# Mutating a minibinder against a Thermoprotei hemerythrin-like protein

The target was a hemerythrin-like domain-containing protein from Thermoprotei.

Target sequence: MEAILDLLAKDHVEFTKILSEIGKLSRGLNKKLLSPEQKFKAMKDIVFIIHKFSIFVGMLEKHRELEELTVFKMLEKKGFKNEAKKLRETHVLVANMLKDLEKEFSEFRERAKPLEETAAAILKMFMNIRDVFMKHMEREEKIFKKLK

Starting binder: DPRSLRREIARQLERLERRVRRIRSPELGKGVRKLIKFLRDFVFEEAYKSLKNSSRPFTPDELIELTLKALLLLIKAIEGYLQFVEEEERERRR

Backbone model:
Amino acid sequence: MEAILDLLAKDHVEFTKILSEIGKLSRGLNKKLLSPEQKFKAMKDIVFIIHKFSIFVGMLEKHRELEELTVFKMLEKKGFKNEAKKLRETHVLVANMLKDLEKEFSEFRERAKPLEETAAAILKMFMNIRDVFMKHMEREEKIFKKLK
Amino acid sequence: DPRSLRREIARQLERLERRVRRIRSPELGKGVRKLIKFLRDFVFEEAYKSLKNSSRPFTPDELIELTLKALLLLIKAIEGYLQFVEEEERERRR
Repeated sequence: MEAILDLLAKDHVEFTKILSEIGKLSRGLNKKLLSPEQKFKAMKDIVFIIHKFSIFVGMLEKHRELEELTVFKMLEKKGFKNEAKKLRETHVLVANMLKDLEKEFSEFRERAKPLEETAAAILKMFMNIRDVFMKHMEREEKIFKKLK
Repeated sequence: DPRSLRREIARQLERLERRVRRIRSPELGKGVRKLIKFLRDFVFEEAYKSLKNSSRPFTPDELIELTLKALLLLIKAIEGYLQFVEEEERERRR
């Protein structure tokens, strides 16, 4: 169990790094895009954001599977069923938020709406995902300490 | 299926490269050419290393498949950027 908790905590460090990189890329997406150069920069930044998110999603899928098969089951066996339920619910919430963000990436690729509108939506959705997921990792880190 | 994903990626890259060659303005094509170079030189290795370092080991086939899916999504995103570049070039020809 302790080795599994160490691996999961290592993932949290990597998630924090990736979310920080996306944050830097997304900082300018709420700006007016008056010139072609500004539009090119926003589109380039969105391409890199999509890349970073694809890595994040792939790592997250395997991370959640391991947590649900090991740590959350141990919480349930130790009588912490309500805590495990809340953690599972946050996994579902984040998964749904990521699906909504993927829809915005699809709209970017299809040019379904003005670039400024898509860029602002990506920024807003990223900030919400980051806030929810960072707090979720903090809760998990406290639980990891209890289980050691 | 990794073989199917590799074939799709090759097709999409060939389409992108043909479209990029039609961009006459060096200025307008510069960003897209850099993104395609980034894709070719860097993205597979970066995605592969990141996924390999996850807490749960992927099988070799899973790792390759996930990496190829990430590449395909990135190619589609670059296609959107290229479409913007093509439209801007058409505007300037008037």

All structures and binding effects described here are model predictions, and experiments might show something different.

## The end of helix 3 and the loop

The first step, E88F, was predicted to bind about as well as the starting design, which remained the reference. The binder's Glu88, in helix 3, had rested against the target's Pro36. Phenylalanine found no lasting partner, suggesting that this contact contributed little.

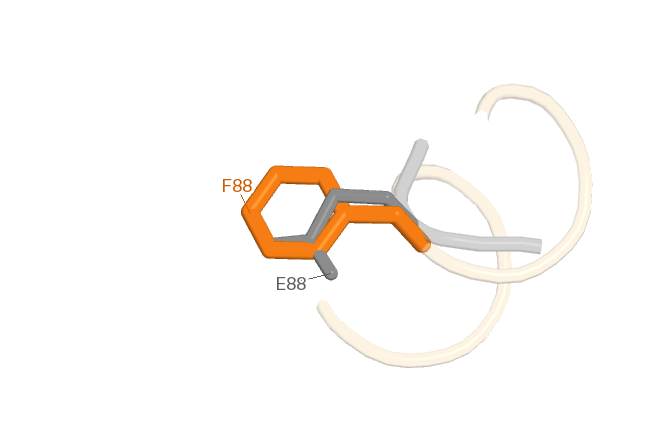
E88F, with the old binder laid onto the new pose, the old side chain gray, the new one orange and no target residue (blue in the other close-ups) near enough to draw. Each close-up shows one of several predicted models, with close polar atoms joined by dashes; the discussion ignores those that don't recur across predictions.

F58V was expected to be a weaker binder and was dropped. Phe58, in the loop between the binder's helices 2 and 3, had lain against the target's Lys62. The variant could not be placed reliably, but valine may be too short to cover the lysine's hydrocarbon stem.

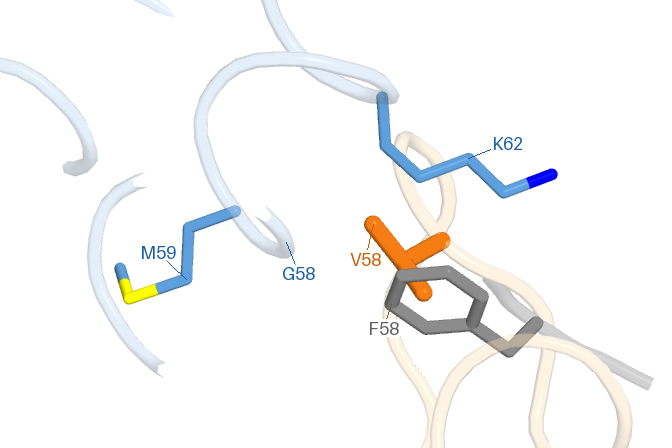
F58V laid onto the earlier pose, with target Gly58, Met59 and Lys62.

Combining F58E+E88K gave a design predicted to bind much worse. It replaced the ring beside target Lys62 with an acid and reversed the charge beside target Pro36. No dependable pose emerged, and the two effects could not be separated.

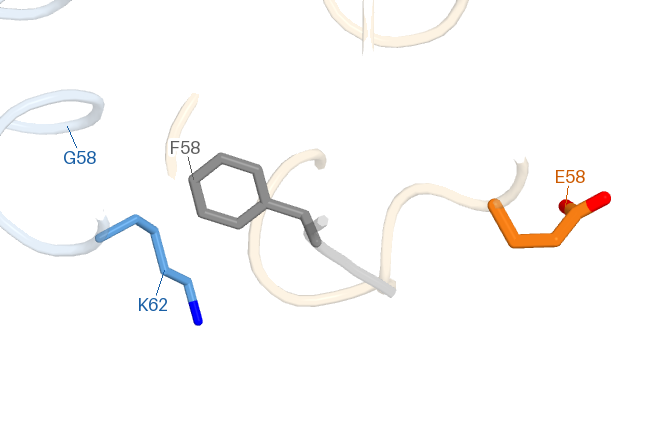
F58E laid onto the earlier pose, with target Gly58 and Lys62.

With E88L, the design was expected to be a weaker binder. Its pose was uncertain, and the original contact with target Pro36 did not explain why leucine fared worse than phenylalanine.

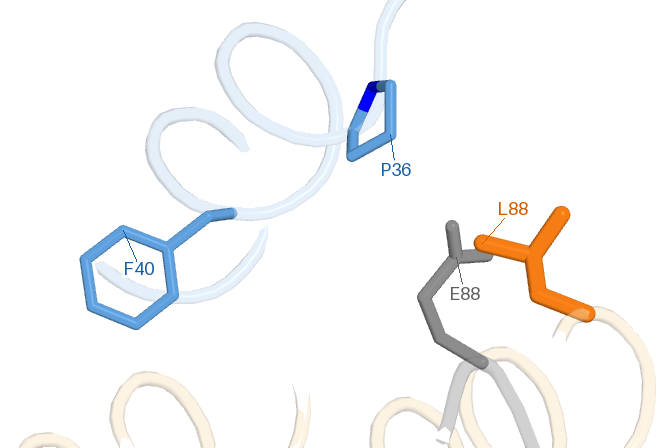
E88L with target Pro36 and Phe40.

## Where helices 2 and 3 meet the target

F38Y+A77D was predicted to bind worse than the starting design. In helix 2, Phe38 had packed against the target's Phe48 and His51, while Ala77 in helix 3 had touched its Arg109. Both mutations added polarity, which can be costly in a packed interface, but without a trustworthy pose neither could be singled out.

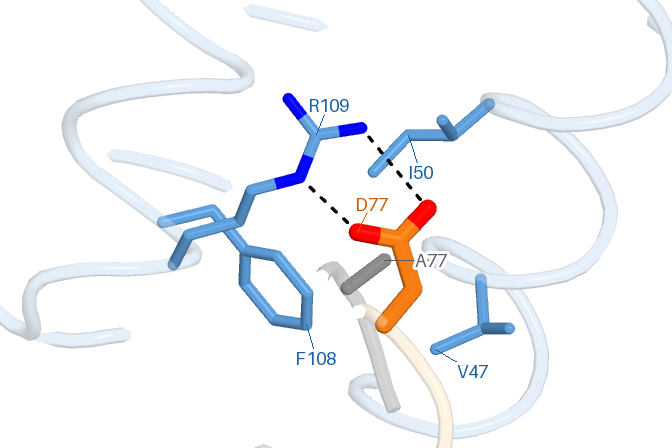
A77D with target Val47, Ile50, Phe108 and Arg109.

G80A was expected to be a much stronger binder and became the reference. Gly80, in helix 3, had only grazed the target's Arg109 and Arg111, whereas alanine packed against both. Its methyl group probably filled a gap, and alanine also favors a helix more than glycine does. Elsewhere, binder Glu88 reached target Phe40, and binder Arg92 formed a salt bridge with target Glu37, although binder Glu27 also came near that like charge.

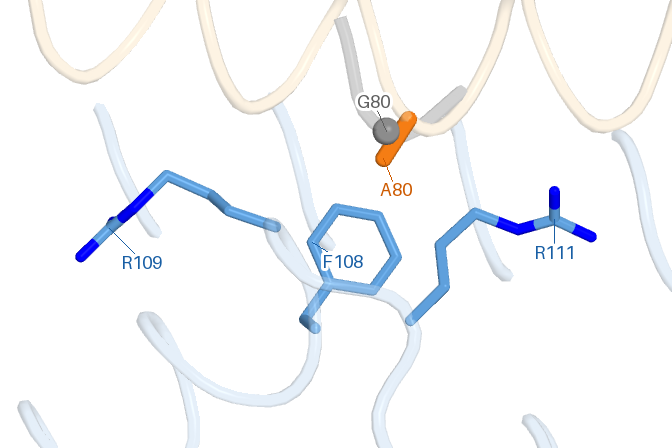
G80A with target Phe108, Arg109 and Arg111.

Added to this reference, K76L was predicted to bind much worse. Lys76, a turn earlier in the helix, had lain along the target's Arg109, but leucine merely brushed target Arg111. The pose shifted: binder Leu35 moved from target Phe48 to Phe40, and binder Leu28 and Phe38 lost target Phe40 and His51, respectively. Lysine's long, flexible chain may suit this spot better than a branched one.

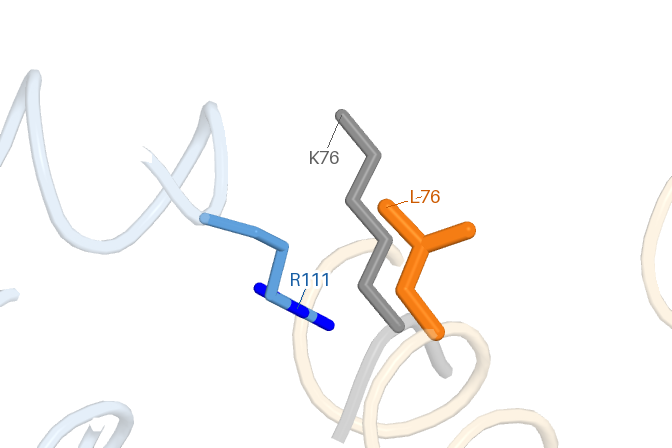
K76L, with the old binder laid onto the new pose, beside target Arg111.

The next step, Y81F, was predicted to bind better and joined G80A in the reference. Both rings at this helix 3 position packed against the target's Phe40, Met43 and Lys44. The contacts therefore did not explain the gain, though a largely nonpolar patch may prefer a ring without a hydroxyl.

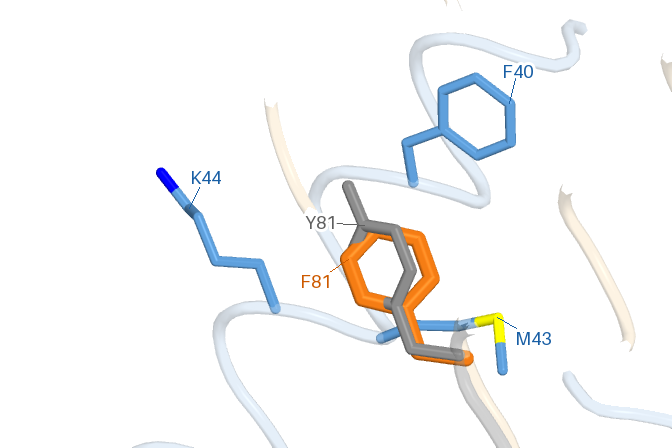
Y81F with target Phe40, Met43 and Lys44.

## The loop and the neighboring helices

K49Y+R56V left predicted binding about the same and was not kept. Position 49, in helix 2, had no steady target contact with either side chain. In the loop, Arg56 had packed against the target's Lys62 and formed a salt bridge with its Glu65. Valine kept the first contact and traded the second for target Leu66, so nonpolar packing may have offset the lost charge pair.

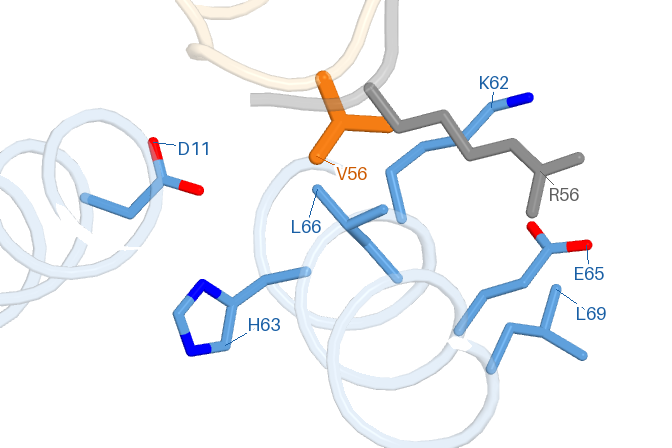
R56V with target Asp11, Lys62, His63, Glu65, Leu66 and Leu69.

A much weaker binder was expected from L73A. Leu73, in helix 3, had packed against the target's Arg109, which alanine scarcely reached. Binder Glu46 also lost its packing on target His51 and Ile55, and binder Leu74 left target Ile50. Leucine's bulk may thus help seat both helices.

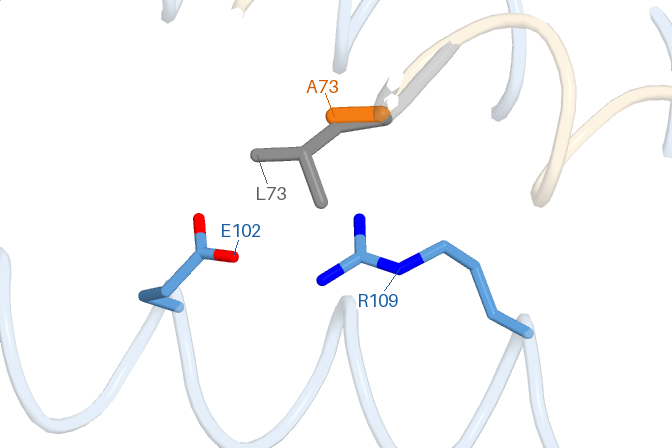
L73A with target Glu102 and Arg109.

E46Y, too, was predicted to bind much worse. Glu46, in helix 2, had made a hydrogen bond to the target's His51 and a salt bridge with its Lys52. Tyrosine still packed on target His51 and Ile55, but its only polar link was a hydrogen bond to Lys52. Binder Phe38, Leu73 and Leu74 lost contacts as well. A carboxylate apparently suited this histidine and lysine better than a bulky, neutral ring.

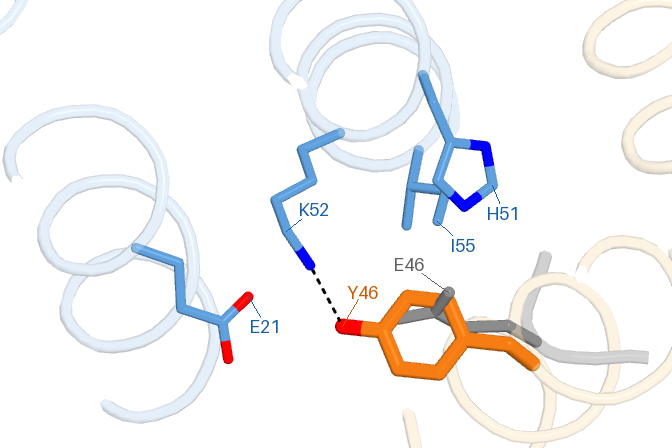
E46Y with target Glu21, His51, Lys52 and Ile55.

The loop pair R56D+P57N was expected to be a much weaker binder. Asp56 gave up the target's Lys62 and Glu65 for its Leu7 and a salt bridge with its Lys10. Pro57 had skimmed target Lys62, while asparagine skimmed target Leu7 and Leu66. Binder Phe38 and Glu46 both lost packing on target His51. Charge reversal, the loss of proline's rigidity, or both may have rearranged the loop.

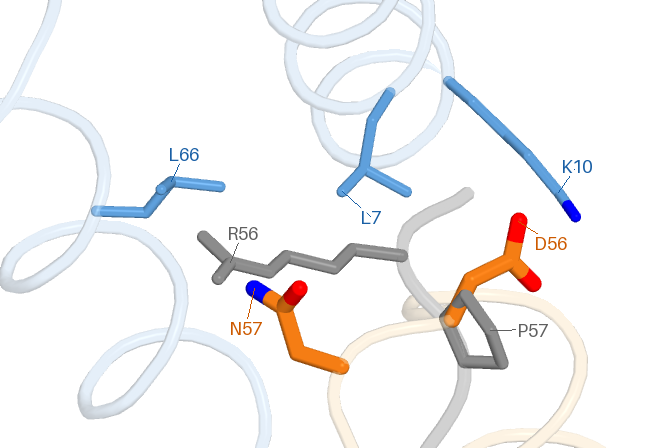
R56D+P57N, with the old binder laid onto the new pose, beside target Leu7, Lys10 and Leu66.

For F58L, the prediction was much worse binding. In the reference, the binder's Phe58 covered both Gly58 and Lys62 of the target. Leucine retained only the lysine, and binder Leu74 lost target Ile50. Together with the valine result, this suggested that a broad, flat ring fits the space over the glycine better than a branched aliphatic chain.

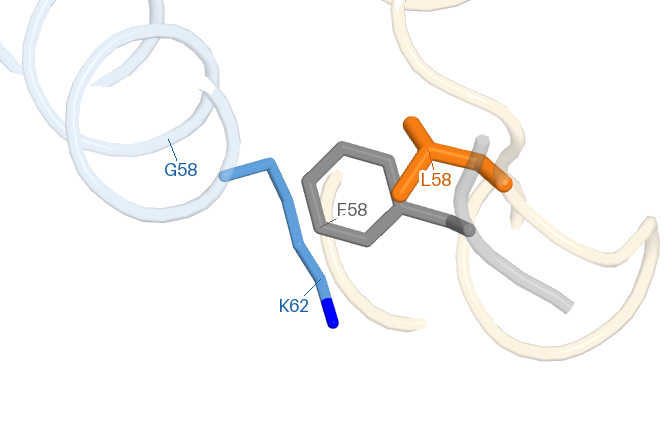
F58L with target Gly58 and Lys62.

## Along helix 2 and around the target's Phe40

L28W was expected to be a much weaker binder. Leu28, in helix 2, had packed against the target's Phe40, and tryptophan added target Pro36. However, binder Glu88 lost Phe40, and the distant loop lost Ser55's backbone hydrogen bond to target Asp11 and Arg56's salt bridge to target Glu65. The larger ring may have nudged the whole binder out of place.

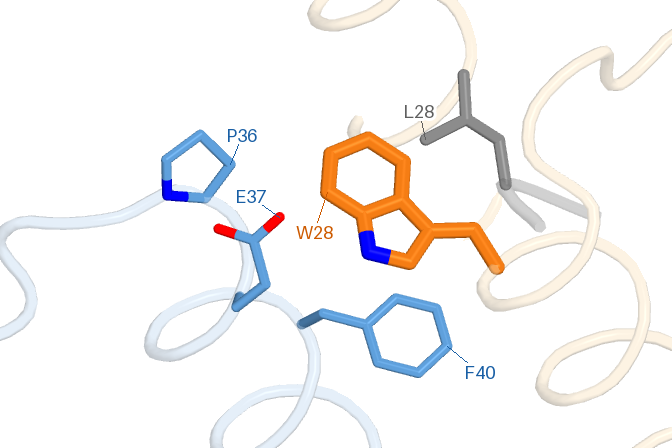
L28W with target Pro36, Glu37 and Phe40.

F38W+F81Y was predicted to bind better and became the reference. Trp38 kept phenylalanine's contacts with the target's Phe48 and His51 and also reached its Val47. The restored Tyr81 packed on target Phe40 and Met43, but it and binder Leu35 no longer touched target Lys44. This design differed from the earlier G80A reference only by F38W, yet surpassed the Y81F design that had replaced it. That pointed to tryptophan, probably through its wider packing surface.

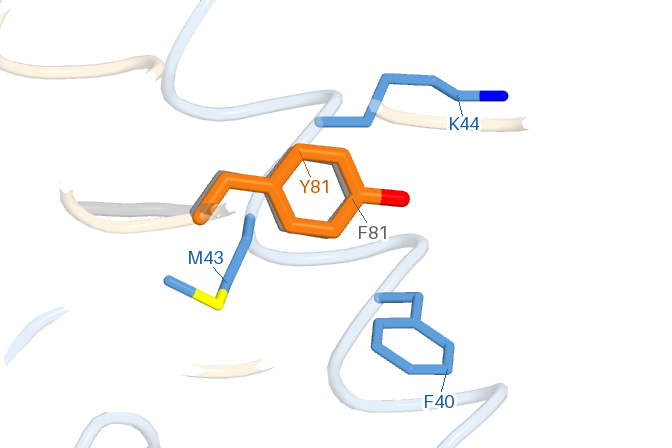
F81Y with target Phe40, Met43 and Lys44.

With K49Y+N53S, the design was predicted to bind much worse, and the pair was discarded. Neither helix 2 position held a steady target contact before or after, yet the binder adopted a different pose. Direct contacts did not explain the loss.

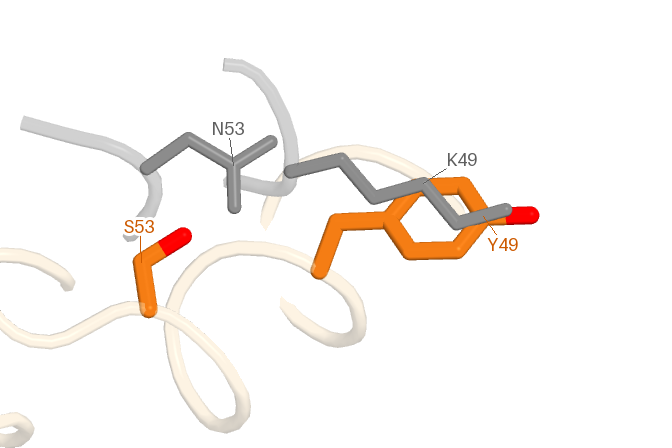
K49Y+N53S, with the old binder laid onto the new pose and no target residue near enough to draw.

## What the target wants from a binder

The best design carried F38W+G80A and was expected to be a much stronger binder than the starting one.

Final binder: DPRSLRREIARQLERLERRVRRIRSPELGKGVRKLIKWLRDFVFEEAYKSLKNSSRPFTPDELIELTLKALLLLIKAIEAYLQFVEEEERERRR

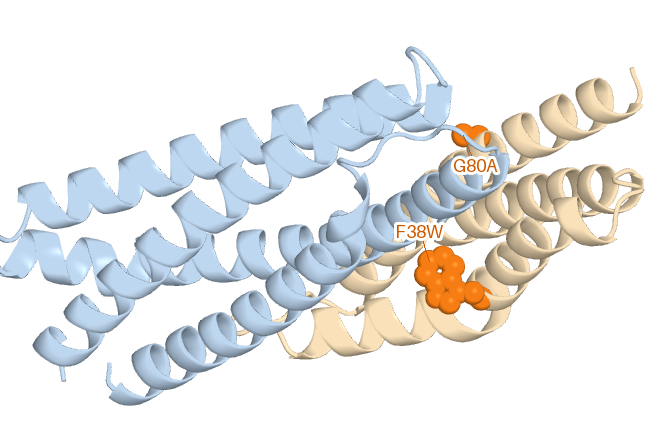
The final complex, with the target pale blue, the binder pale orange and the side chains that differ from the start as orange spheres.

The predictions favored nonpolar packing along the target's helices. Binder position 38 did best with tryptophan against target Val47, Phe48 and His51. Target Phe40 was surrounded by binder Leu28, Tyr81, Phe84 and Val85. Phenylalanine was preferred at position 81 when tested alone, but was never combined with Trp38. Beside target Arg109 and Arg111, the binder was best served by alanine at 80, leucine at 73 and lysine at 76.

In the loop, the predictions favored phenylalanine at binder position 58, over target Gly58 and Lys62. Among the polar contacts, the clearest preference was for glutamate at binder position 46, facing target His51 and Lys52.

The predictions argued against shrinking binder positions 58 or 73, enlarging 28 to tryptophan, placing leucine at 76 or 88, or swapping the charge at 46 for a ring. A new contact was a poor guide on its own, since several variants gained one while losing others across the interface.